The target is a plasmid stabilization system protein from Gimesia. Its binding site spans helical surfaces and neighbouring strands, and the binder is an antibody Fv. All structures and binding effects here are model predictions, and experiments might show otherwise.

Target sequence: MTFRVELSRRAETDIKGIYSYIRKHGPADPNAWKNGLEQKLANLEQFPEACSLAPENDYTREEIRQALYGPFRIVFTIREQRVFVISIRHAARRFLQNDEIDKIK

Starting Fv: VH: QVQLQQSGPRLVRPSQTLSLTCAISGDSIDSLLIYWSWIRQSPSRGLEWLGRTNFKNSWGNDYAVSVKSRITVNPDTSRNQFTLQLNSVTPEDTALYYCARGSIVLRVFDIWGQGTLVTVSS VL: QSALTQPASVSGSPGQSITISCTGTSSDVEGLEYVSWYQQHPDKAPKVLLYEVDERPSGVSSRFSGSKSGNTASLTISGLQAEDQADYHCSSYVANFSTVFGGGTKLTVL

Predicted structure:
């Protein structure tokens, strides 16, 4: 079964912010980071249910999962045949709250 | 190498619908981090972004306020192309129309089509 | 009026350096973090020169450089050459990932 991966507006903003940060501050290649992220997102089309439940699940009604990409968490939910990516966050950042998740379309 | 090839009529009558097609080679219309855009150019207004599509995102279509009531940009995944439809055209819609690939991450139009001059007149 | 203002024309002689400005005139383009620059020769599509203010894509000459201060971004062309005679456009992404363009600048090489 193949799922359609969709990015929220929040997730697009997160990707741009992380890319810009790596470009300005890291020794890492921001384009290599971007290309690896694209591949990781594409891989969610096949087996998104195999990804672990995210810590946000402890206090959300919607089932929230995560996939790890280096130090980053790809936070998503599954809606029928869709993988809806809510946010991409550095693992050291705080977890999303209910009101933040509810606002992400 | 990514290329955008445009096609469509060069003359459209007032009140009709302008329809243009942009065929993509070397990349896929369903790329998650790309917006596929239409931009037009006229001597009086310069470059003007009209709208965009991203097939994967349900909110991936967005349009400039100036044309929002008349414009549609549609992906066609089976042909790896996207279209512009602009309804109810007037002579003020006469312009050179470009399609362009826009990187979400880099905030830049890095690949442009060759341009199609569309004249709206009786 | 465009939210980005450019001079209508600039000129310079071969070997000189010239600067083209792009100034944000509304809150929508505040900060100019995502300014890009395009070169357009007659009867050709625009070609990207710079993005994110000062980054050059592969294949763009180091004679093209960018900067910003406050709400003004600048494109500098050093060692001006005849081939640099073209139109130059700035653009910025704004809220909701919309894009605005400046009015364009015609560069004449004397």
């Amino acid at each position: 079964m193949t799922f359609r991966v969709e990015l929220s507006r929040r997730a697009e903003t997160d990707i741009k912010g992380i890319y810009s940060y790596i470009r300005k501050h890291g020794p890492a290649d921001p384009n290599a980071w971007k290309n690896g992220l694209e591949q990781k997102l594409a891989n969610l089309e096949q087996f998104p249910e195999a990804c672990s439940l995210a810590p946000e699940n402890d206090y959300t009604r919607e089932e929230i999962r995560q996939a790890l990409y280096g130090p980053f968490r790809i936070v998503f939910t599954i809606r029928e045949q869709r993988v809806f990516v809510i946010s991409i966050r550095h693992a050291a950042r705080r977890f999303l709250q209910n009101d933040e998740i509810d606002k992400i379309k | 190498q990514v290329q955008l090839q445009q096609s469509g009529p060069r003359l459209v009558r007032p009140s009709q619908t302008l329809s243009l097609t942009c065929a993509i080679s070397g990349d896929s219309i369903d790329s998650l981090l790309i917006y596929w855009s239409w931009i037009r150019q006229s001597p009086s207004r310069g470059l003007e972004w009209l709208g965009r599509t991203n097939f994967k995102n349900s909110w991936g279509n967005d349009y400039a306020v100036s044309v929002k009531s008349r414009i549609t940009v549609n992906p066609d995944t089976s042909r790896n192309q996207f279209t512009l439809q602009l309804n109810s055209v007037t002579p003020e819609d006469t312009a050179l129309y470009y399609c362009a690939r826009g990187s979400i991450v880099l905030r830049v139009f890095d690949i442009w089509g060759q341009g199609t001059l569309v004249t709206v007149s009786s | 009026q465009s939210a980005l203002t450019q001079p209508a024309s600039v000129s310079g002689s071969p070997g000189q350096s010239i600067t083209i400005s792009c100034t944000g005139t509304s809150s929508d383009v505040e900060g100019l973090e995502y300014v890009s620059w395009y070169q357009q020769h007659p009867d050709k599509a625009p070609k990207v020169l710079l993005y994110e203010v000062d980054e050059r894509p592969s294949g763009v000459s180091s004679r093209f450089s960018g900067s910003k201060s406050g709400n003004t971004a600048s494109l500098t062309i050093s060692g001006l050459q005849a081939e640099d005679q073209a139109d130059y456009h700035c653009s910025s992404y704004v809220a909701n990932f919309s894009t605005v363009f400046g009015g364009g600048t015609k560069l004449t090489v004397l």

The prefixes H: and L: mark the binder's heavy and light chains, each numbered sequentially, and unprefixed residues belong to the target. Each round modifies the incumbent, the best design so far.

## Round 1

H:K56→N replaces a salt bridge to E45 and a backbone hydrogen bond to R4, while H:R107→S and L:Y34→P replace side chains resting against K16. After these substitutions, the binder is predicted to gain affinity, and it becomes the incumbent. H:N56 hydrogen-bonds to the backbones of V5 and L7, H:S107 bonds to K16, and L:P34 makes no lasting contact. Better strand pairing and less positive charge beside K16 may both contribute.

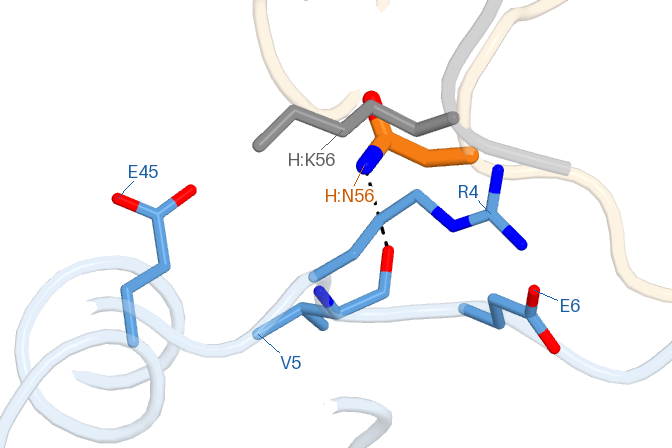
H:K56→N near R4, V5, E6 and E45, with the old side chain gray, the new one orange and target residues blue. Each close-up shows one of several predicted models, with close polar atoms joined by dashes; the text counts only contacts that most of the models share.

## Round 2

H:N56→K alters the partner of V5 and L7, H:V105→D the packing against I15, Y19 and K34, and L:F97→Y the ring against R9 and E12. This binder is expected to bind far less avidly than the incumbent. No reliable pose emerges, though burying aspartate beside I15 is plausibly costly.

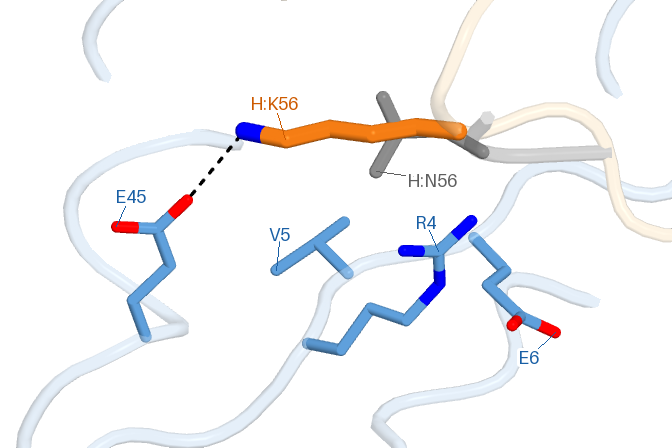
H:N56→K near R4, V5 and E45.

## Round 3

H:L33→F enlarges a residue touching E38 and L41, alongside H:V105→D at I15, Y19 and K34 and L:F97→Y at R9 and E12. Checked computationally, the variant looks like a large downgrade. Its placement is uncertain, so the phenylalanine cannot be judged separately.

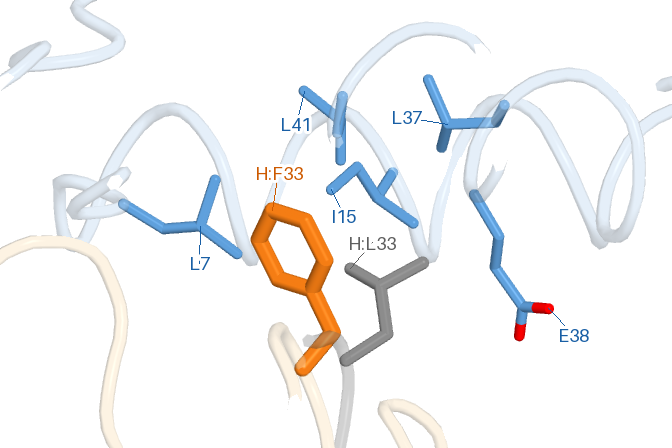
H:L33→F overlaid on the incumbent's pose near L37, E38 and L41.

## Round 4

H:L32→P replaces a leucine against V5, L41 and A42, H:Y35→W a tyrosine without stable contacts, and H:S107→R the serine bonded to K16. Predicted binding worsens sharply. The complex is poorly defined, but proline may distort CDR-H1 and arginine may repel K16.

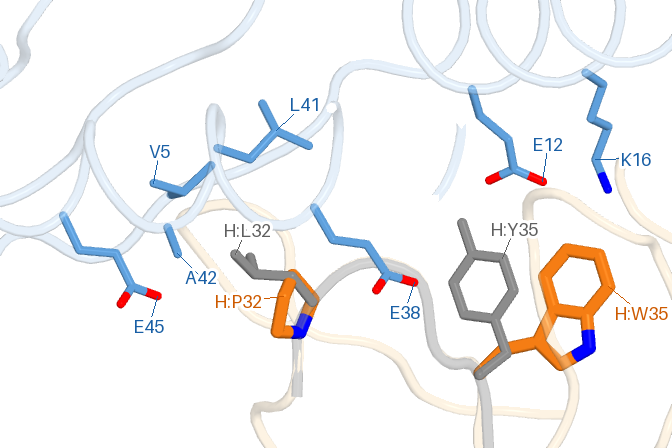
H:L32→P and H:Y35→W overlaid on the incumbent's pose near V5, E12 and L41.

## Round 5

H:L33→D changes the contact with E38 and L41, H:F55→Y that with R4, and H:L106→F that with Y19 and K34. The variant's modelled grip loosens greatly. It finds no convincing pose, and repulsion between aspartate and E38 is one possible cause.

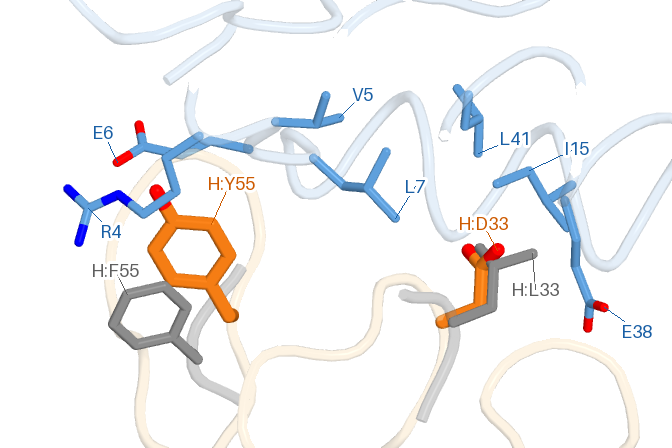
H:L33→D and H:F55→Y overlaid on the incumbent's pose near R4, E38 and L41.

## Round 6

L:D54→N neutralizes a salt-bridge partner of R23, joining H:V105→D at I15, Y19 and K34 and L:F97→Y at R9 and E12. The binder ends up with much weaker predicted binding. H:D105 only grazes K16, L:N54 leaves R23, and L:Y97 retains just R9. Lost packing and lost charge pairing probably add up.

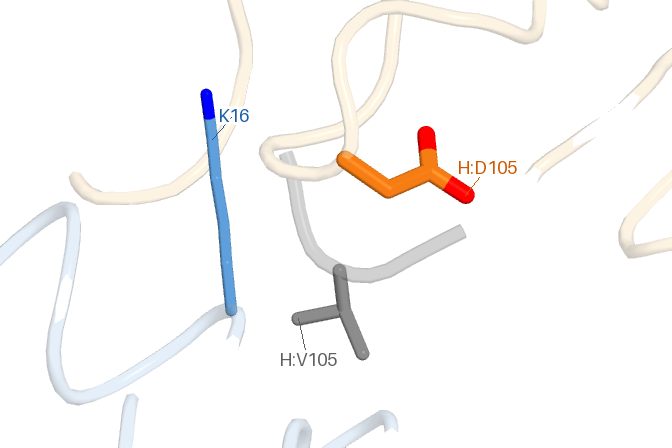
H:V105→D near K16, with the incumbent overlaid on the variant's pose.

## Round 7

L:Y51→L replaces a framework residue brushing Y19 and N31, and L:E52→D shortens a partner of Y19, S20 and R23. L:Y93→F alters a tyrosine that hydrogen-bonds to E12 and lies against K16. Afterwards, the binder shows a predicted loss in affinity. The pose shifts, and although L:D52 forms salt bridges with R23 and K24, the other new residues disengage. The missing L:Y93 hydroxyl may matter.

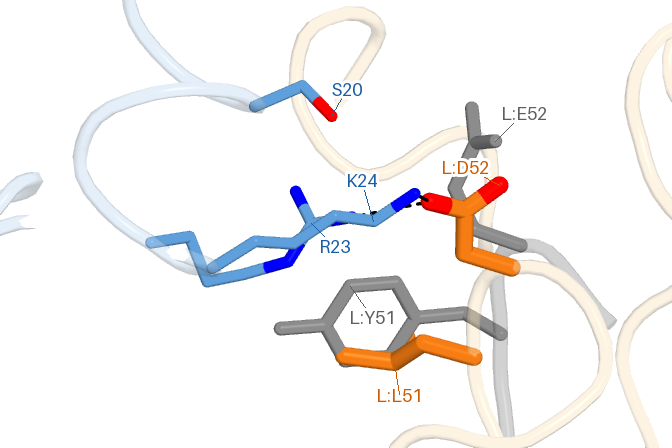
L:E52→D and L:Y51→L near S20, R23 and K24, with the incumbent overlaid on the variant's pose.

## Round 8

H:L32→D puts charge where leucine meets V5, L41 and A42, together with H:V105→D at I15, Y19 and K34 and L:F97→Y at R9 and E12. This variant is expected to bind far less avidly. No dependable pose results, perhaps because two nonpolar contacts become charged at once.

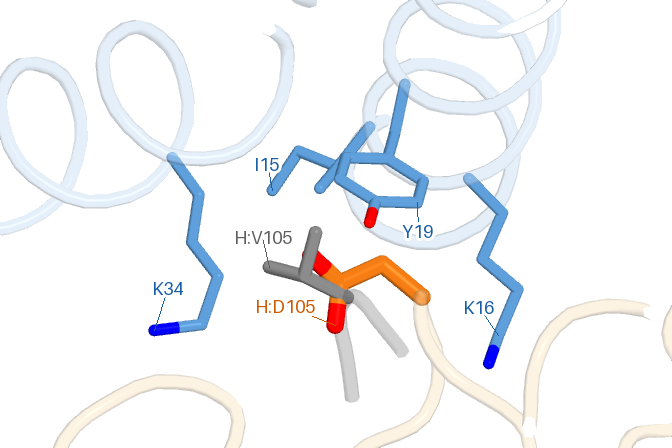
H:V105→D overlaid on the incumbent's pose near I15, Y19 and K34.

## Round 9

H:V105→M lengthens the residue against I15, Y19 and K34, L:E52→K reverses the charge beside Y19, S20 and R23, and L:E55→D shortens a salt-bridge partner of R23. In the model, this looks like a severe downgrade. The contacts remain unresolved, but lysine would plausibly repel R23.

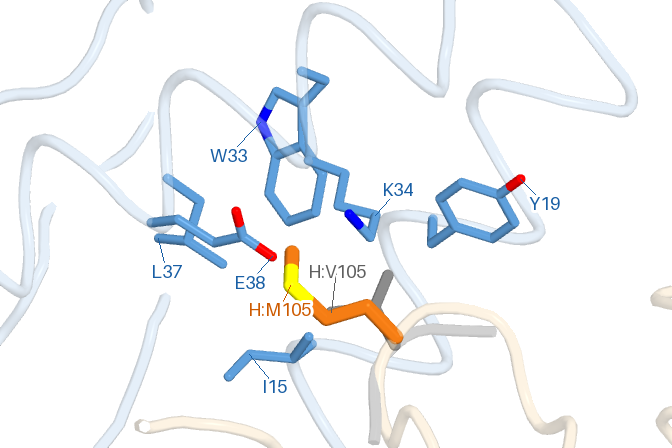
H:V105→M overlaid on the incumbent's pose near I15, Y19, W33 and K34.

## Round 10

H:Y35→R changes a residue with no lasting contact, H:S107→P the hydrogen-bond partner of K16, and L:F97→G the ring against R9 and E12. Computed binding worsens greatly. The pose moves and none of the new residues holds the target, suggesting that nothing replaces the lost bond and packing.

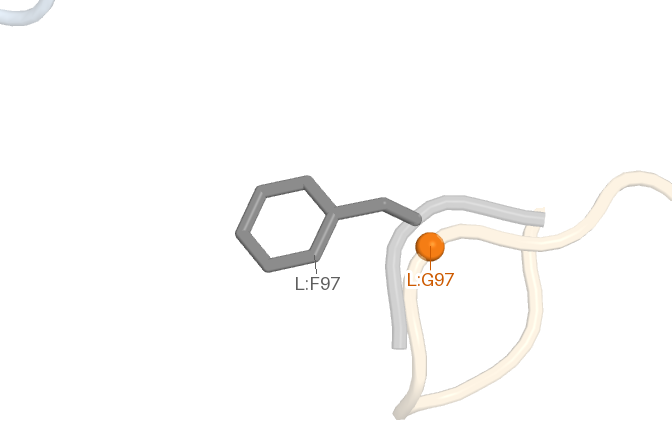
L:F97→G with the incumbent overlaid on the variant's pose and no target residue near enough to draw.

## Round 11

H:I104→L reshapes a residue that touches E12 and makes a backbone hydrogen bond with K16. L:D54→S replaces a salt bridge to R23, and L:F97→Y modifies the ring at R9 and E12. The predicted grip loosens drastically. Without a trustworthy pose, contacts cannot explain the result.

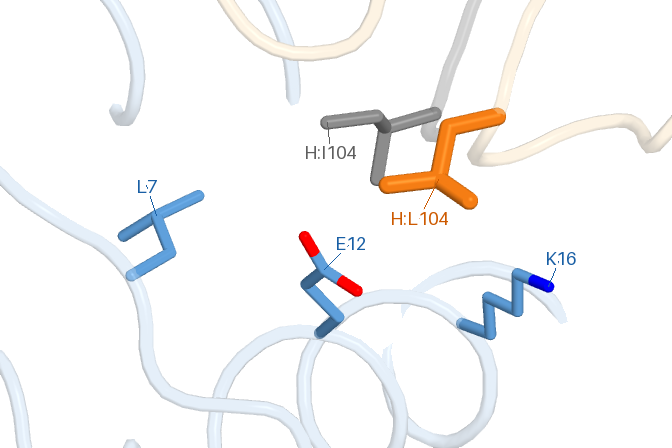
H:I104→L near L7, E12 and K16.

## Round 12

H:Y35→T replaces a tyrosine without stable contacts, and H:W59→S a ring lying on S8, R9 and E12. H:S58→R replaces a serine that touches F84 and bonds to the backbones of L7 and K105. The binder ends up binding better in the model and becomes the incumbent. H:T35 stays unengaged, H:S59 touches R9, and H:R58 rests on F84, close to the like-charged R79. These contacts do not readily explain the gain.

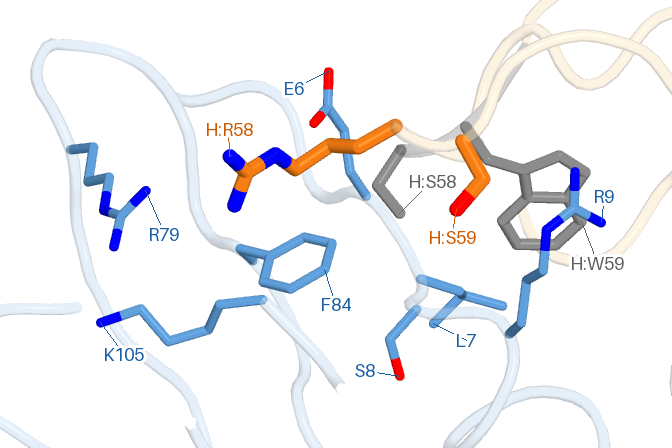
H:S58→R and H:W59→S near L7, R9, R79 and F84.

## Round 13

H:N56→R alters the backbone partner of L7, H:R58→S the residue by F84 and R79, and H:V105→D the contact with I15, Y19 and K34. After these substitutions, predicted affinity falls below the incumbent's. H:R56 forms a salt bridge with E45 but approaches R4, and H:S58 bonds to the K105 backbone. H:D105 pairs with K34 but loses I15, so the new salt bridges may not repay the lost packing.

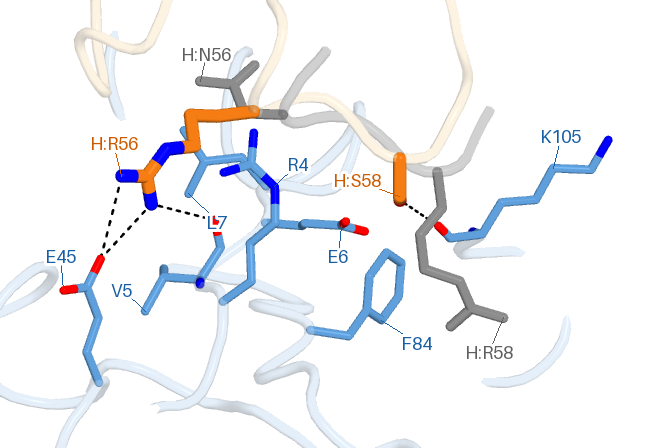
H:R58→S and H:N56→R near R4, E45, F84 and K105.

## Round 14

H:S103→D changes a residue skimming K16 and K34, H:V105→Y the valine against I15, Y19 and K34, and L:D54→Y a salt-bridge partner of R23. This binder is expected to bind much less avidly. H:Y105 keeps the valine's partners and bonds to E38, but H:D103 is unengaged and L:Y54 merely brushes R23. The lost salt bridge and added CDR-H3 bulk are both possible causes.

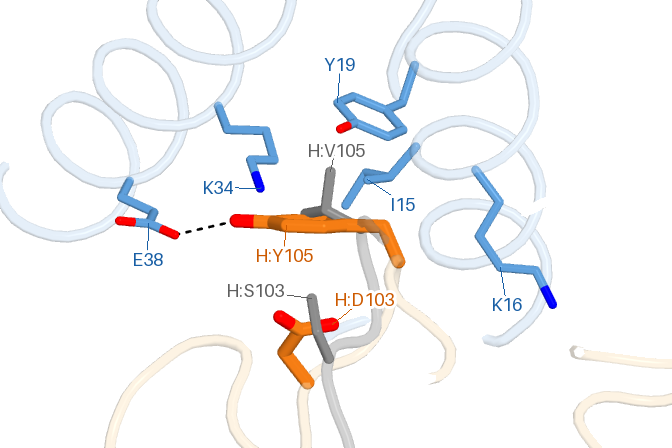
H:V105→Y and H:S103→D near I15, Y19, K34 and E38.

## Round 15

H:N56→K changes the partner of L7, L:E52→D that of Y19, S20 and R23, and L:Y93→K that of E12 and K16. Computationally, the combination looks like a major downgrade. L:D52 retains only R23, while H:K56 sits near R4 and L:K93 near K16, where like charges probably repel.

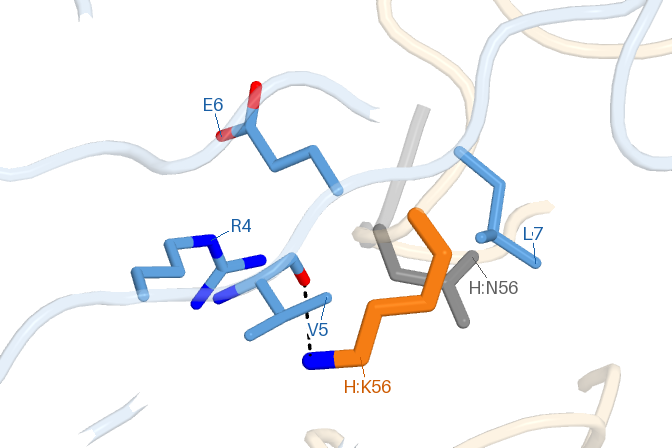
H:N56→K near R4, V5 and L7.

## Round 16

H:V105→M alters the packing at I15, Y19 and K34, H:S107→E the hydrogen bond to K16, and L:D54→Y the salt bridge to R23. Predicted binding worsens steeply. H:M105 additionally reaches W33 and H:E107 pairs with K16, but L:Y54 disengages and H:I104 loses its backbone bond to K16. Longer side chains may unseat CDR-H3.

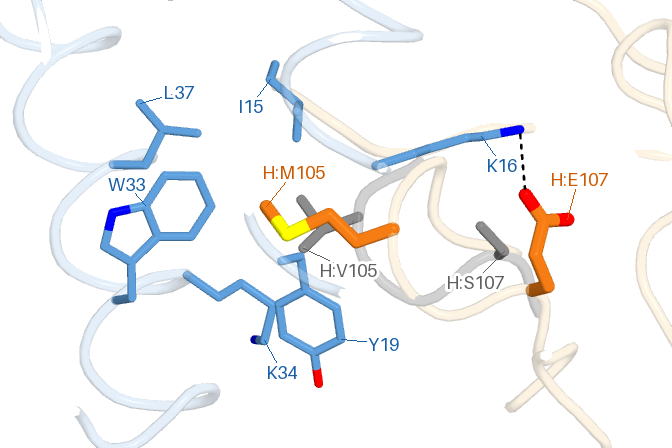
H:V105→M and H:S107→E near I15, K16, Y19 and W33.

## Round 17

H:L32→W enlarges the residue on V5, L41 and A42, H:N56→L changes the partner of L7, and L:Y93→A truncates that of E12 and K16. The modelled grip loosens. H:W32 extends to E38 and E45, and H:L56 preserves the backbone bond, but L:A93 has no stable contact. Losing the tyrosine may outweigh the added packing.

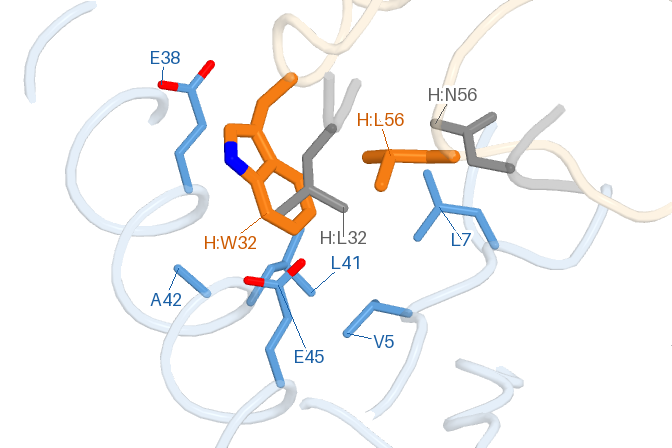
H:L32→W and H:N56→L near V5, L7, L41 and E45.

## Round 18

H:N54→D changes a residue grazing R9, H:S59→W one resting on R9, and L:F97→Y the ring against R9 and E12. The binder ends up far weaker in the prediction. In a shifted pose, H:D54 is unengaged, H:W59 touches K105, and L:Y97 keeps only R9. Every variant carrying L:F97→Y fares much worse, which implicates the added hydroxyl without isolating it.

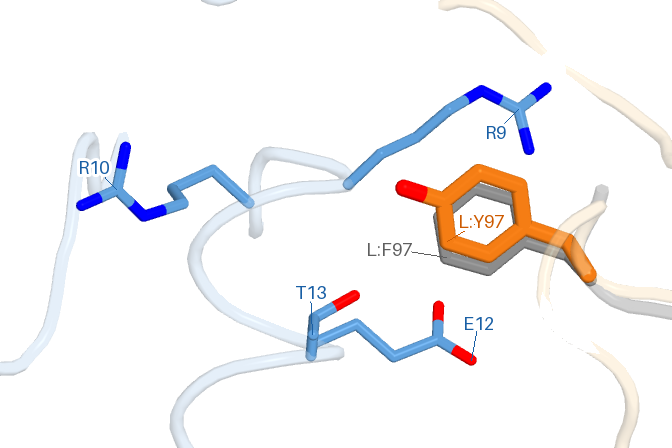
L:F97→Y near R9, R10, E12 and T13.

## What the predictions favor

The best design is that of round 12, which is predicted to bind far better than the start. It carries H:K56→N, H:R107→S and L:Y34→P from round 1, plus H:Y35→T, H:S58→R and H:W59→S.

Final Fv: VH: QVQLQQSGPRLVRPSQTLSLTCAISGDSIDSLLITWSWIRQSPSRGLEWLGRTNFNNRSGNDYAVSVKSRITVNPDTSRNQFTLQLNSVTPEDTALYYCARGSIVLSVFDIWGQGTLVTVSS VL: QSALTQPASVSGSPGQSITISCTGTSSDVEGLEPVSWYQQHPDKAPKVLLYEVDERPSGVSSRFSGSKSGNTASLTISGLQAEDQADYHCSSYVANFSTVFGGGTKLTVL

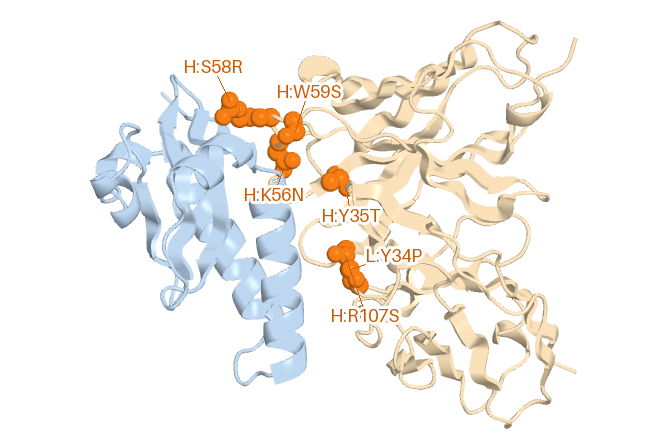
The final complex, with the target pale blue, the binder pale orange and side chains that differ from the start as orange spheres.

Because substitutions come in groups, preferences at single positions are inferences. The predictions favor moderately sized aliphatic residues on the helices, with H:L32 and H:L33 around L41, H:I104 at E12, and H:V105 and H:L106 against Y19 and K34. Along the strands, they favor a neutral H:N56 paired with the L7 backbone, H:F55 on R4, and H:R58 on F84 in combination with small residues at H:35 and H:59.

The basic patch at R23 and K24 suits the acidic L:E33, L:E52, L:D54 and L:E55, while K16 suits the small, polar H:S107. Around R9 and E12, the favored design uses salt bridges from H:D62 and H:R52, a hydrogen-bonding tyrosine at L:93 and a plain phenyl ring at L:97.

The predictions disfavor charge or extra bulk at H:105, aspartate at H:32 or H:33, tyrosine at L:97, loss of the acids facing R23, and positive residues beside R4 or K16. Added contacts alone do not ensure better predicted binding when existing ones are lost.